The starting design was a 114-residue nanobody directed at a PepSY domain-containing protein from Rhodospirillales. All structures and binding effects described here were computed, and none was measured in an experiment.

Target sequence: MTGRILRCATLALCGALMALPAAGPARADDDDCRGGGISRAQAIQIARSLGMVRVQEVECDDDEWEVEGRDPAGREMEVEIDRRTGRVIEVERD

Starting nanobody: QVQLVESGGGLVQAGGSLRLSCAASGSISNYIEEGWYRQAPGKQRELVAAIHNERYIIYADSVKGRFTLSRDNAKNTVYLQMNSLKPEDTAVYYCNVFRSNHYWGQGTQVTVSS

In silico complex, binder last:
């Protein structure tokens, strides 16, 4: 019983990363962006002021904050914000 | 097409006050964001204060408690009251409205001397 396979090298090929770790969900968080510009907390504040009442995910993708959540009617919404300036790039709703 | 006319900038001593005005030529009742950005020499333009969905006001952390954003719907005009000004507030201040595109004024210089 070899149940001690680590997730980073799953798969009997520890010298190389392996087949499919069935580990927890892959996600991109604000850790993908370096500091500078507006903070994660400010991005959330902007999204909330635009009508997001429940924040579900916050992601920084290069030069943009992407804040996903729900509006008061429960509809999904996404706000894209220029990380350096705080400028709202786009507001999408389903 | 929206045209924005800014006024109220100038030179002021630290601790002083200025009031910026932005008059819009079109209706601003349909804008998702309306407010002010600023750009200091050698820096990128940054948000100062904005009204979102005609209701919610947000401020940059650096100006909270000192600046007040307000709107006069009858005049189609947005105001930025700037109190307790500091030399680091020196910048060109730009009026902005956003619906699907950002529209910018020409900018007004604010200079705060120590």
């Amino acid at each position: 019983m070899t149940g001690r396979i680590l997730r980073c090298a799953t798969l009997a090929l520890c010298g190389a990363l392996m087949a499919l770790p069935a580990a927890g969900p892959a996600r991109a968080d604000d850790d993908d962006c370096r500091g500078g510009g507006i903070s994660r907390a400010q991005a959330i504040q902007i999204a909330r002021s635009l009508g997001m009442v429940r924040v579900q995910e916050v992601e920084c993708d290069d030069d943009e904050w992407e804040v996903e959540g729900r509006d008061p009617a429960g509809r999904e919404m996404e706000v894209e914000i220029d990380r350096r300036t705080g400028r709202v790039i786009e507001v999408e709703r389903d | 097409q929206v045209q924005l006319v800014e006024s109220g900038g100038g030179l002021v001593q630290a601790g002083g006050s200025l009031r910026l005005s932005c008059a819009a030529s079109g209706s601003i009742s349909n804008y998702i964001e309306e407010g002010w950005y600023r750009q200091a020499p050698g820096k990128q333009r940054e948000l100062v204060a904005a009204i979102h969905n005609e209701r919610y006001i947000i401020y940059a952390d650096s100006v909270k408690g000192r600046f007040t954003l307000s709107r006069d719907n009858a005049k189609n005009t947005v105001y930025l009251q700037m109190n307790s000004l500091k030399p680091e507030d020196t910048a060109v201040y730009y009026c902005n409205v956003f619906r699907s595109n950002h529209y910018w004024g020409q900018g007004t210089q604010v200079t705060v001397s120590s």

Residues are numbered sequentially along each chain, with no antibody scheme applied. The nanobody straddled a target helix and a neighbouring loop. On the helix, CDR2 residues His52, Asn53, Tyr56 and Ile58 covered the target's Gln45, Ile46, Ser49 and Leu50. On the loop, framework residues Tyr37, Gln44, Leu47 and Trp104 met the target's Arg84, Thr85 and Arg87, while CDR3 brought Phe98 and His102 to target Val88. Each step changed the current lead, the best design up to that point, and was compared with it.

## Step 1: CDR1 and CDR2

Against the starting design, E33Q, N53Y and Y56F together likely lost on binding. Glu33 had grazed target Val88, Asn53 had hydrogen-bonded to the backbone of target Leu50, and Tyr56 had rested on target Ser49. The variant could not be placed reliably. A bulky ring may have been a poor substitute for the short Asn53 amide, but the three changes could not be separated.

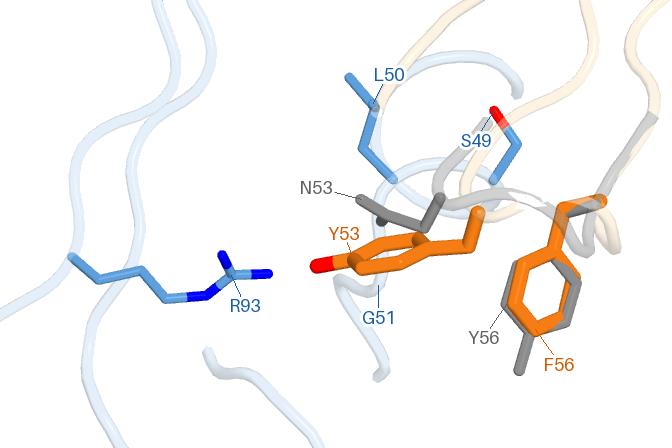
N53Y and Y56F overlaid on the earlier pose near target Ser49, Leu50, Gly51 and Arg93, with old side chains gray, new ones orange and target residues blue. Throughout, dashed lines are the polar contacts of just the one model drawn; the text follows the consensus of the predictions, so the two can differ.

## Step 2: All three CDRs

With I32V, Y56V and F98Y introduced, binding was predicted to weaken. Ile32 had lightly touched target Leu50 and Val91, while Tyr56 and Phe98 had covered target Ser49 and Val88, respectively. Both valines offered less surface than the residues they replaced, though with no dependable pose the cause stayed uncertain.

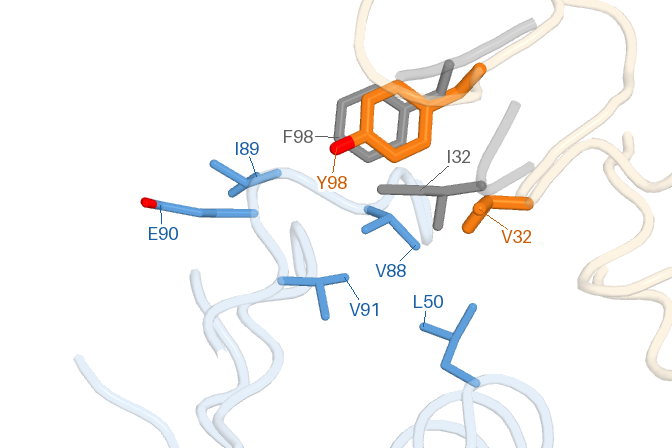
F98Y and I32V beside target Leu50 and Val88 to Val91.

## Step 3: Position 98

F98Y alone was expected to weaken the complex. It added only a hydroxyl to the CDR3 ring lying against target Val88, yet the model no longer settled on a binding mode. The hydroxyl may have lacked a suitable partner in this arrangement. The starting design remained the lead.

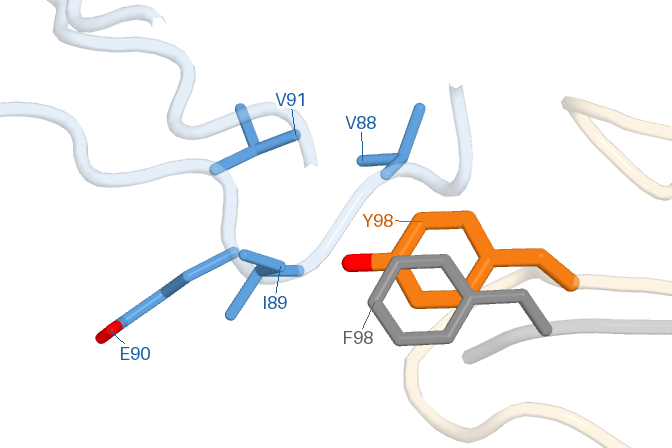
F98Y beside target Val88, Ile89, Glu90 and Val91.

## Step 4: CDR2 and CDR3

H52Y, R55I and F98Y together likely won on binding, and became the current lead. His52 had contacted target Ser49 and Leu50, hydrogen-bonding to the serine. Tyr52 instead lay against target Ile46 and Val88 and hydrogen-bonded to the Gly86 backbone, bridging helix and loop. Ile55 brushed target Ser49, where Arg55 had made no lasting contact, and Tyr98 stayed on target Val88.

The nanobody also shifted. Ile32 settled on target Leu50, Glu33 bonded to the target's Val88 backbone, and Asn53 moved its hydrogen bond from the Leu50 backbone to that of Ser49. Leu47 lost its backbone bond to target Thr85, and Tyr56 left target Ser49. Since F98Y had lost ground alone, the gain presumably depended on one or both CDR2 changes.

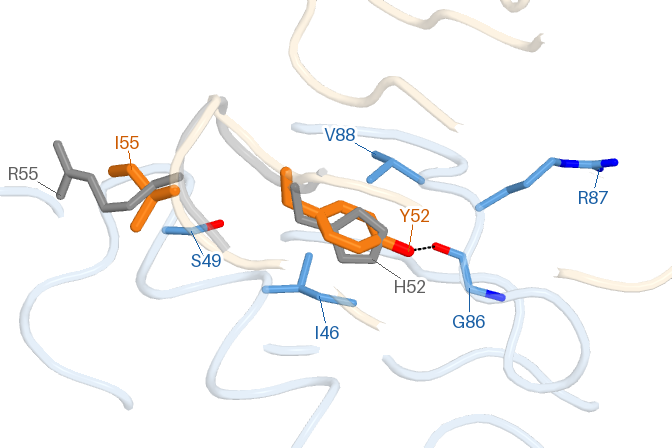
H52Y and R55I near target Ile46, Ser49 and Gly86 to Val88, with the old binder overlaid on the new pose.

## Step 5: Three CDR2 positions

Introducing N53I, I55E and Y56F was predicted to weaken binding sharply. In the lead, Asn53 and Ile55 sat by target Ser49, and Tyr56 now lay on target Gln45 and Ile46. The variant had no credible placement. Isoleucine could not offer the amide's hydrogen bond, and glutamate put a charge beside the helix; either may have contributed.

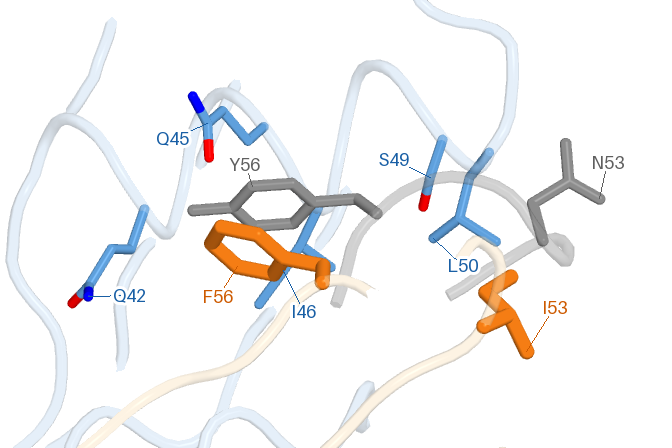
Y56F and N53I along target Gln42, Gln45, Ile46, Ser49 and Leu50.

## Step 6: Positions 53, 96 and 98

N53L, N96K and Y98S were expected to weaken the complex greatly. Together they removed the CDR2 amide by target Ser49, put a positive charge where Asn96 skimmed target Arg87, and took the ring off target Val88. Each was a plausible liability, but no trustworthy pose emerged to distinguish them.

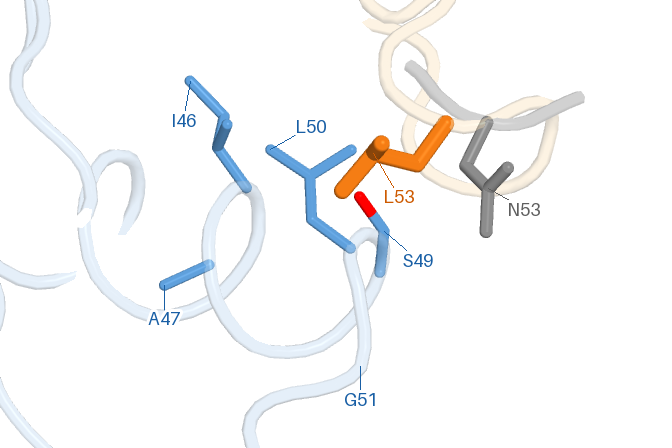
N53L overlaid on the earlier pose near target Ile46, Ala47 and Ser49 to Gly51.

## Step 7: Position 58

Against the current lead, I58L likely won on binding, and it was carried forward. In CDR2, Ile58 had touched target Ile38, Gln42 and Ile46, whereas Leu58 kept only Gln42. Nearby, Ile55 settled more firmly on target Ser49. Moving the side-chain branch away from the backbone may have let CDR2 seat better, though the contacts did not clearly explain the gain.

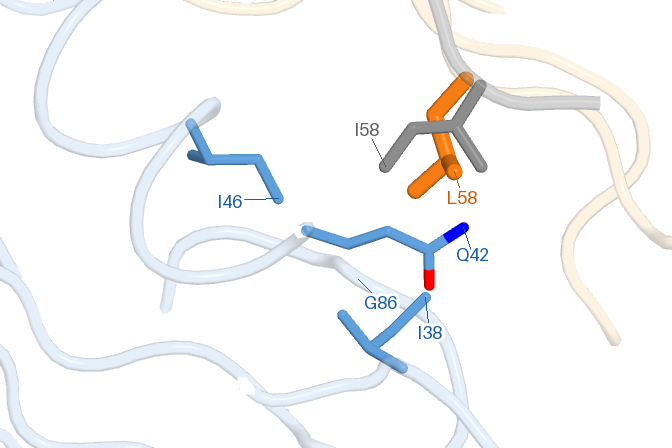
I58L among target Ile38, Gln42, Ile46 and Gly86.

## Step 8: Positions 32, 33 and 58

With I32V, E33K and L58N, predicted binding fell steeply and the pose became unreliable. In the lead, Ile32 rested on target Leu50, Glu33 bonded to the target's Val88 backbone, and Leu58 lay on target Gln42. The changes reduced hydrophobic surface and reversed a CDR1 charge near target Arg87, and either could have mattered.

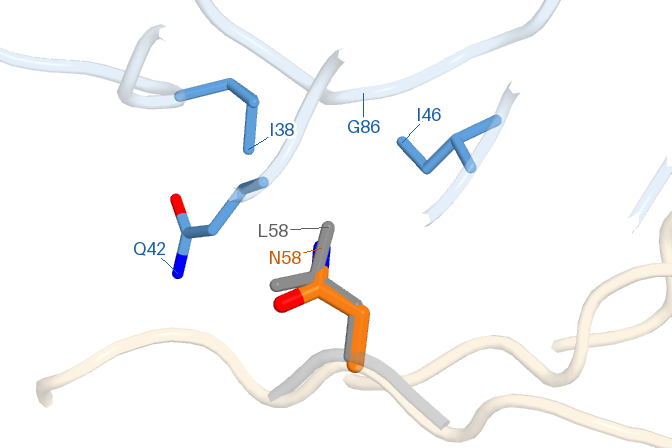
L58N overlaid on the earlier pose near target Ile38, Gln42, Ile46 and Gly86.

## Step 9: Positions 52, 56 and 102

Y52S, Y56S and H102D were expected to leave a much weaker complex. The two CDR2 tyrosines had covered target Gln45, Ile46 and Val88, and His102 in CDR3 had leaned on target Arg87 while bonding to the Val88 backbone. No convincing pose remained. Serines were probably too short to reach those surfaces, and any attraction between aspartate and arginine did not compensate.

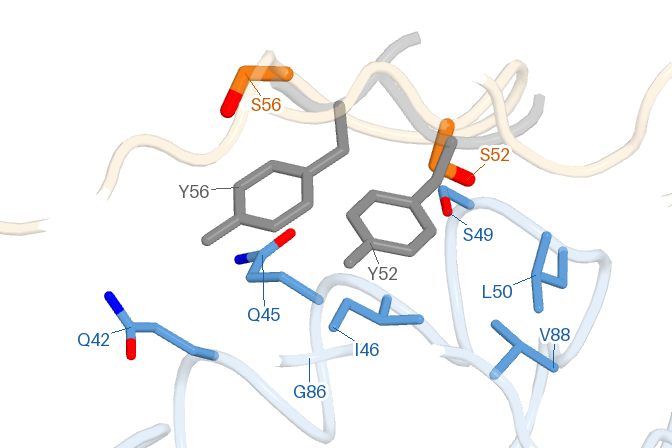
Y52S and Y56S overlaid on the earlier pose near target Gln45, Ile46, Gly86 and Val88.

## Step 10: Position 54

E54D likely tied with the current lead on binding and was not kept. Neither acid at this CDR2 position made steady contact with the target, so shortening the side chain had little to affect.

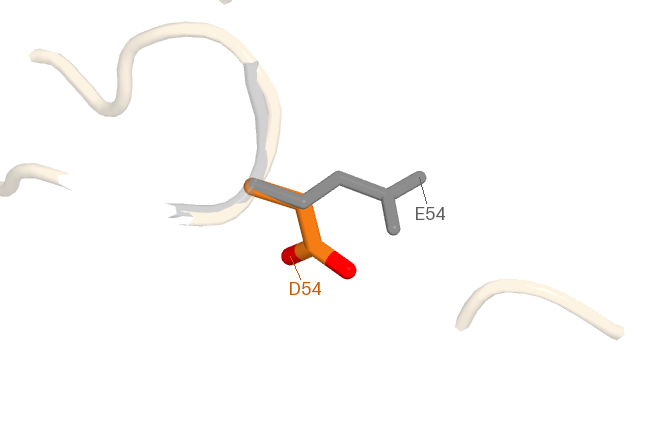
E54D, with no target residue near enough to draw.

## Step 11: Position 98

With Y98D introduced, binding was predicted to weaken. Tyr98 had covered target Val88, but Asp98 only grazed target Arg87. Ile32 moved onto Val88, while His102 lost its bond to that residue's backbone. A small charged group appeared to be a poor replacement for a ring over this hydrophobic patch, even with an arginine nearby.

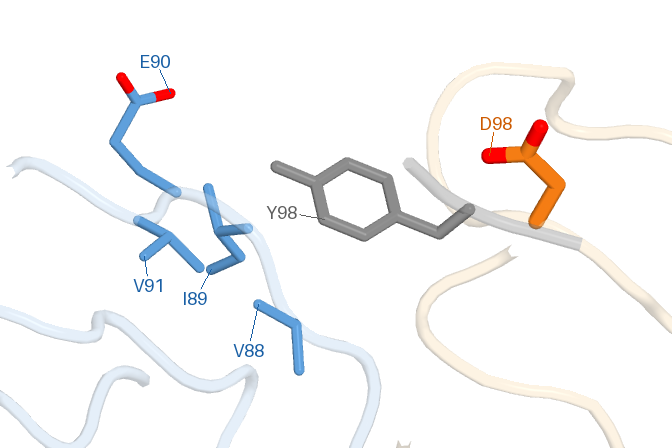
Y98D beside target Val88 to Val91.

## Step 12: Position 32

I32L was expected to strengthen the complex, and it joined the lead. Leucine kept this CDR1 position's contact with target Leu50, and neighbouring Glu33 now also nestled against target Val88. As the two side chains were equally large and similarly nonpolar, the benefit probably came from shape.

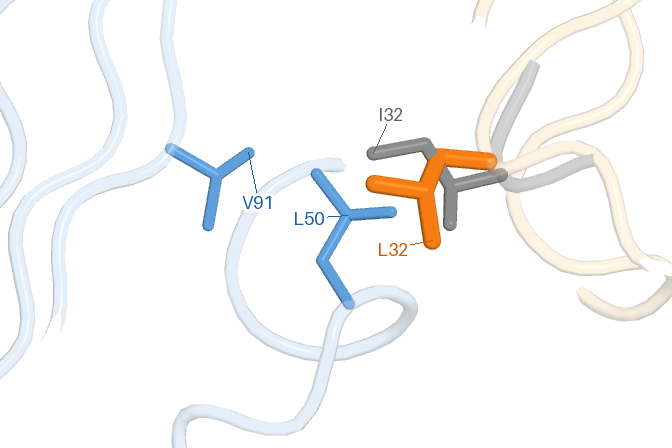
I32L beside target Leu50 and Val91.

## Step 13: Positions 52, 58 and 98

Against the current lead, Y52V, L58F and Y98D likely lost heavily on binding, and the variant could not be positioned with any certainty. It removed both rings from target Val88, gave up the Tyr52 bond to target Gly86, and added bulk by target Gln42. Y98D alone had been less damaging, suggesting a further cost from the CDR2 changes.

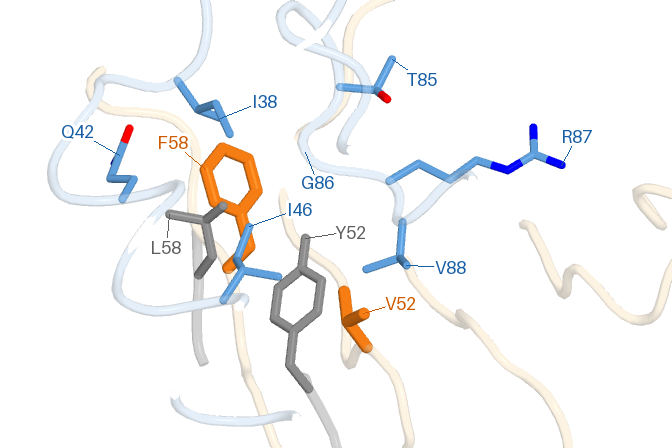
Y52V and L58F near target Ile38, Gln42, Ile46 and Thr85 to Val88.

## Step 14: Positions 55, 56 and 58

Introducing I55V, Y56F and L58W was predicted to weaken binding severely. These CDR2 residues had lined the target helix at Ser49, Gln45, Ile46 and Gln42, and the model found no reliable way to seat their replacements. Tryptophan may have been too large. Y56F had again appeared in a losing combination, but it was never tested alone.

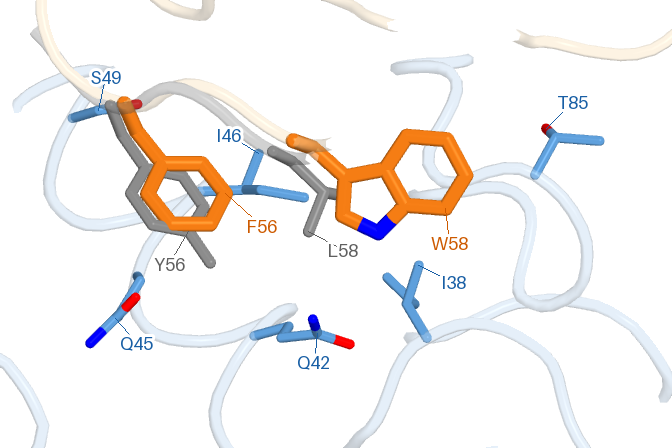
Y56F and L58W near target Ile38, Gln42, Gln45, Ile46, Ser49 and Thr85.

## Step 15: Position 101

N101R was expected to leave the complex about the same, and the lead stood. Neither side chain at this CDR3 position engaged the target, which probably explained why the added charge was tolerated.

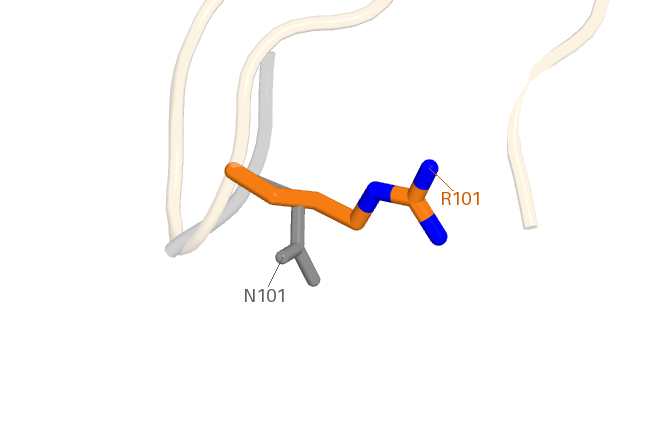
N101R, with no target residue within drawing range.

## Step 16: CDR1 and CDR3

Y31F, E33M and H102S together likely won on binding and gave a new lead. Position 31 stayed clear of the target. Met33 gave up the glutamate's bond to the target's Val88 backbone but lay against both Arg87 and Val88. Ser102 replaced the histidine's contacts with those two residues by a hydrogen bond to Arg87.

Framework Tyr37 gained contact with target Thr85 and a bond to the Arg87 backbone, and Asn96 closed on Arg87, although Leu32 left target Leu50. A flexible nonpolar chain and a small hydroxyl may have let the binder fit more closely around the arginine, but no single change could be credited.

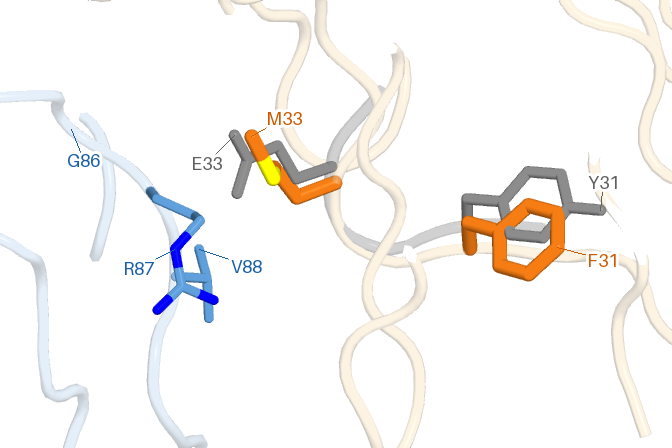
E33M and Y31F near target Gly86, Arg87 and Val88.

## Step 17: Position 99

With R99S introduced, predicted binding stayed about the same, and the change was not retained. Although next to Tyr98 in CDR3, neither Arg99 nor Ser99 had a persistent partner on the target.

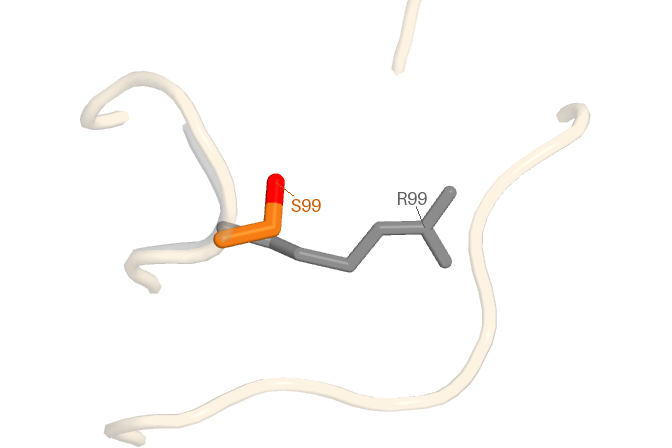
R99S, with no target residue close enough to show.

## Step 18: Position 96

N96K was expected to weaken the complex. Like Asn96, the CDR3 lysine touched target Arg87, but it brought two positive charges together. Ser102 lost its bond to that arginine and Tyr98 came away from target Glu90 and Val91, though Leu32 regained target Leu50. Repulsion probably disturbed the seating of CDR3.

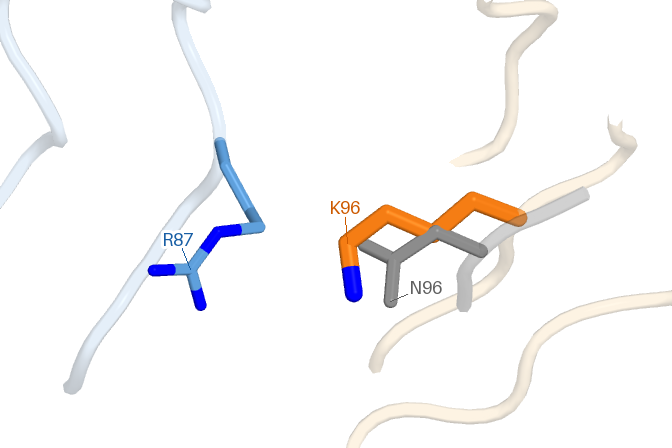
N96K beside target Arg87.

## Step 19: Positions 33, 57 and 98

Against the current lead, M33Q, I57T and Y98F likely tied on binding and were not adopted. Gln33 kept contact with target Val88 and bonded to its backbone, but left Arg87. Position 57 in CDR2 remained out of contact. Tyr98 had stretched along target Val88 to Val91 and bonded to the Val91 backbone; Phe98 kept Val88 to Glu90 but lost Val91. Tyr37 also lost its bond to the target's Arg87 backbone. The gains and losses may have roughly cancelled.

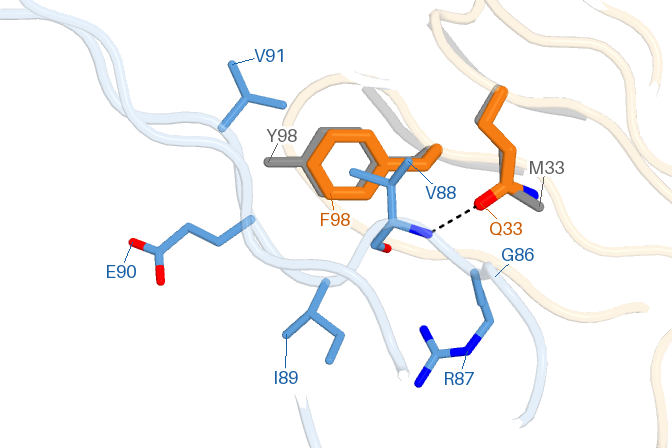
Y98F and M33Q along target Gly86 to Val91.

## The final design and what the target wants

The best design was the lead from step 16, carrying Y31F, I32L, E33M, H52Y, R55I, I58L, F98Y and H102S. Its interface was modelled with confidence, and it was predicted to bind far better than the start.

Final nanobody: QVQLVESGGGLVQAGGSLRLSCAASGSISNFLMEGWYRQAPGKQRELVAAIYNEIYILYADSVKGRFTLSRDNAKNTVYLQMNSLKPEDTAVYYCNVYRSNSYWGQGTQVTVSS

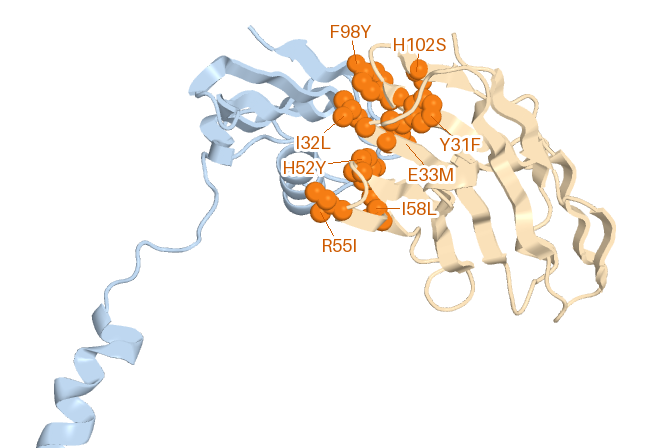
The final complex, with the target pale blue, the binder pale orange and side chains that differ from the start as orange spheres.

The predictions favored aromatic rings on either side of target Val88: Tyr52 reaching Ile46 and the Gly86 backbone, and Tyr98 following the strand to Val91. At 98 the ring seemed to matter more than the hydroxyl, whose value depended on context. Along the target helix, they favored Asn53 as a backbone hydrogen-bond partner, Ile55 on Ser49 and Tyr56 over Gln45 and Ile46, although these were only ever varied in combination. Leucine beat isoleucine at both 32 and 58, even though Leu58 was not among the final contacts.

Around target Arg87, the predictions favored neutral side chains: Met33, with glutamine a plausible alternative, Asn96 and Ser102, backed by framework Tyr37 and Trp104. They argued against a positive charge at 96 and an acid at 98, and, less directly, against shrinking the tyrosines at 52 and 56 or putting a large ring at 58. Changes at 54, 99 and 101, away from the target, offered no predicted advantage.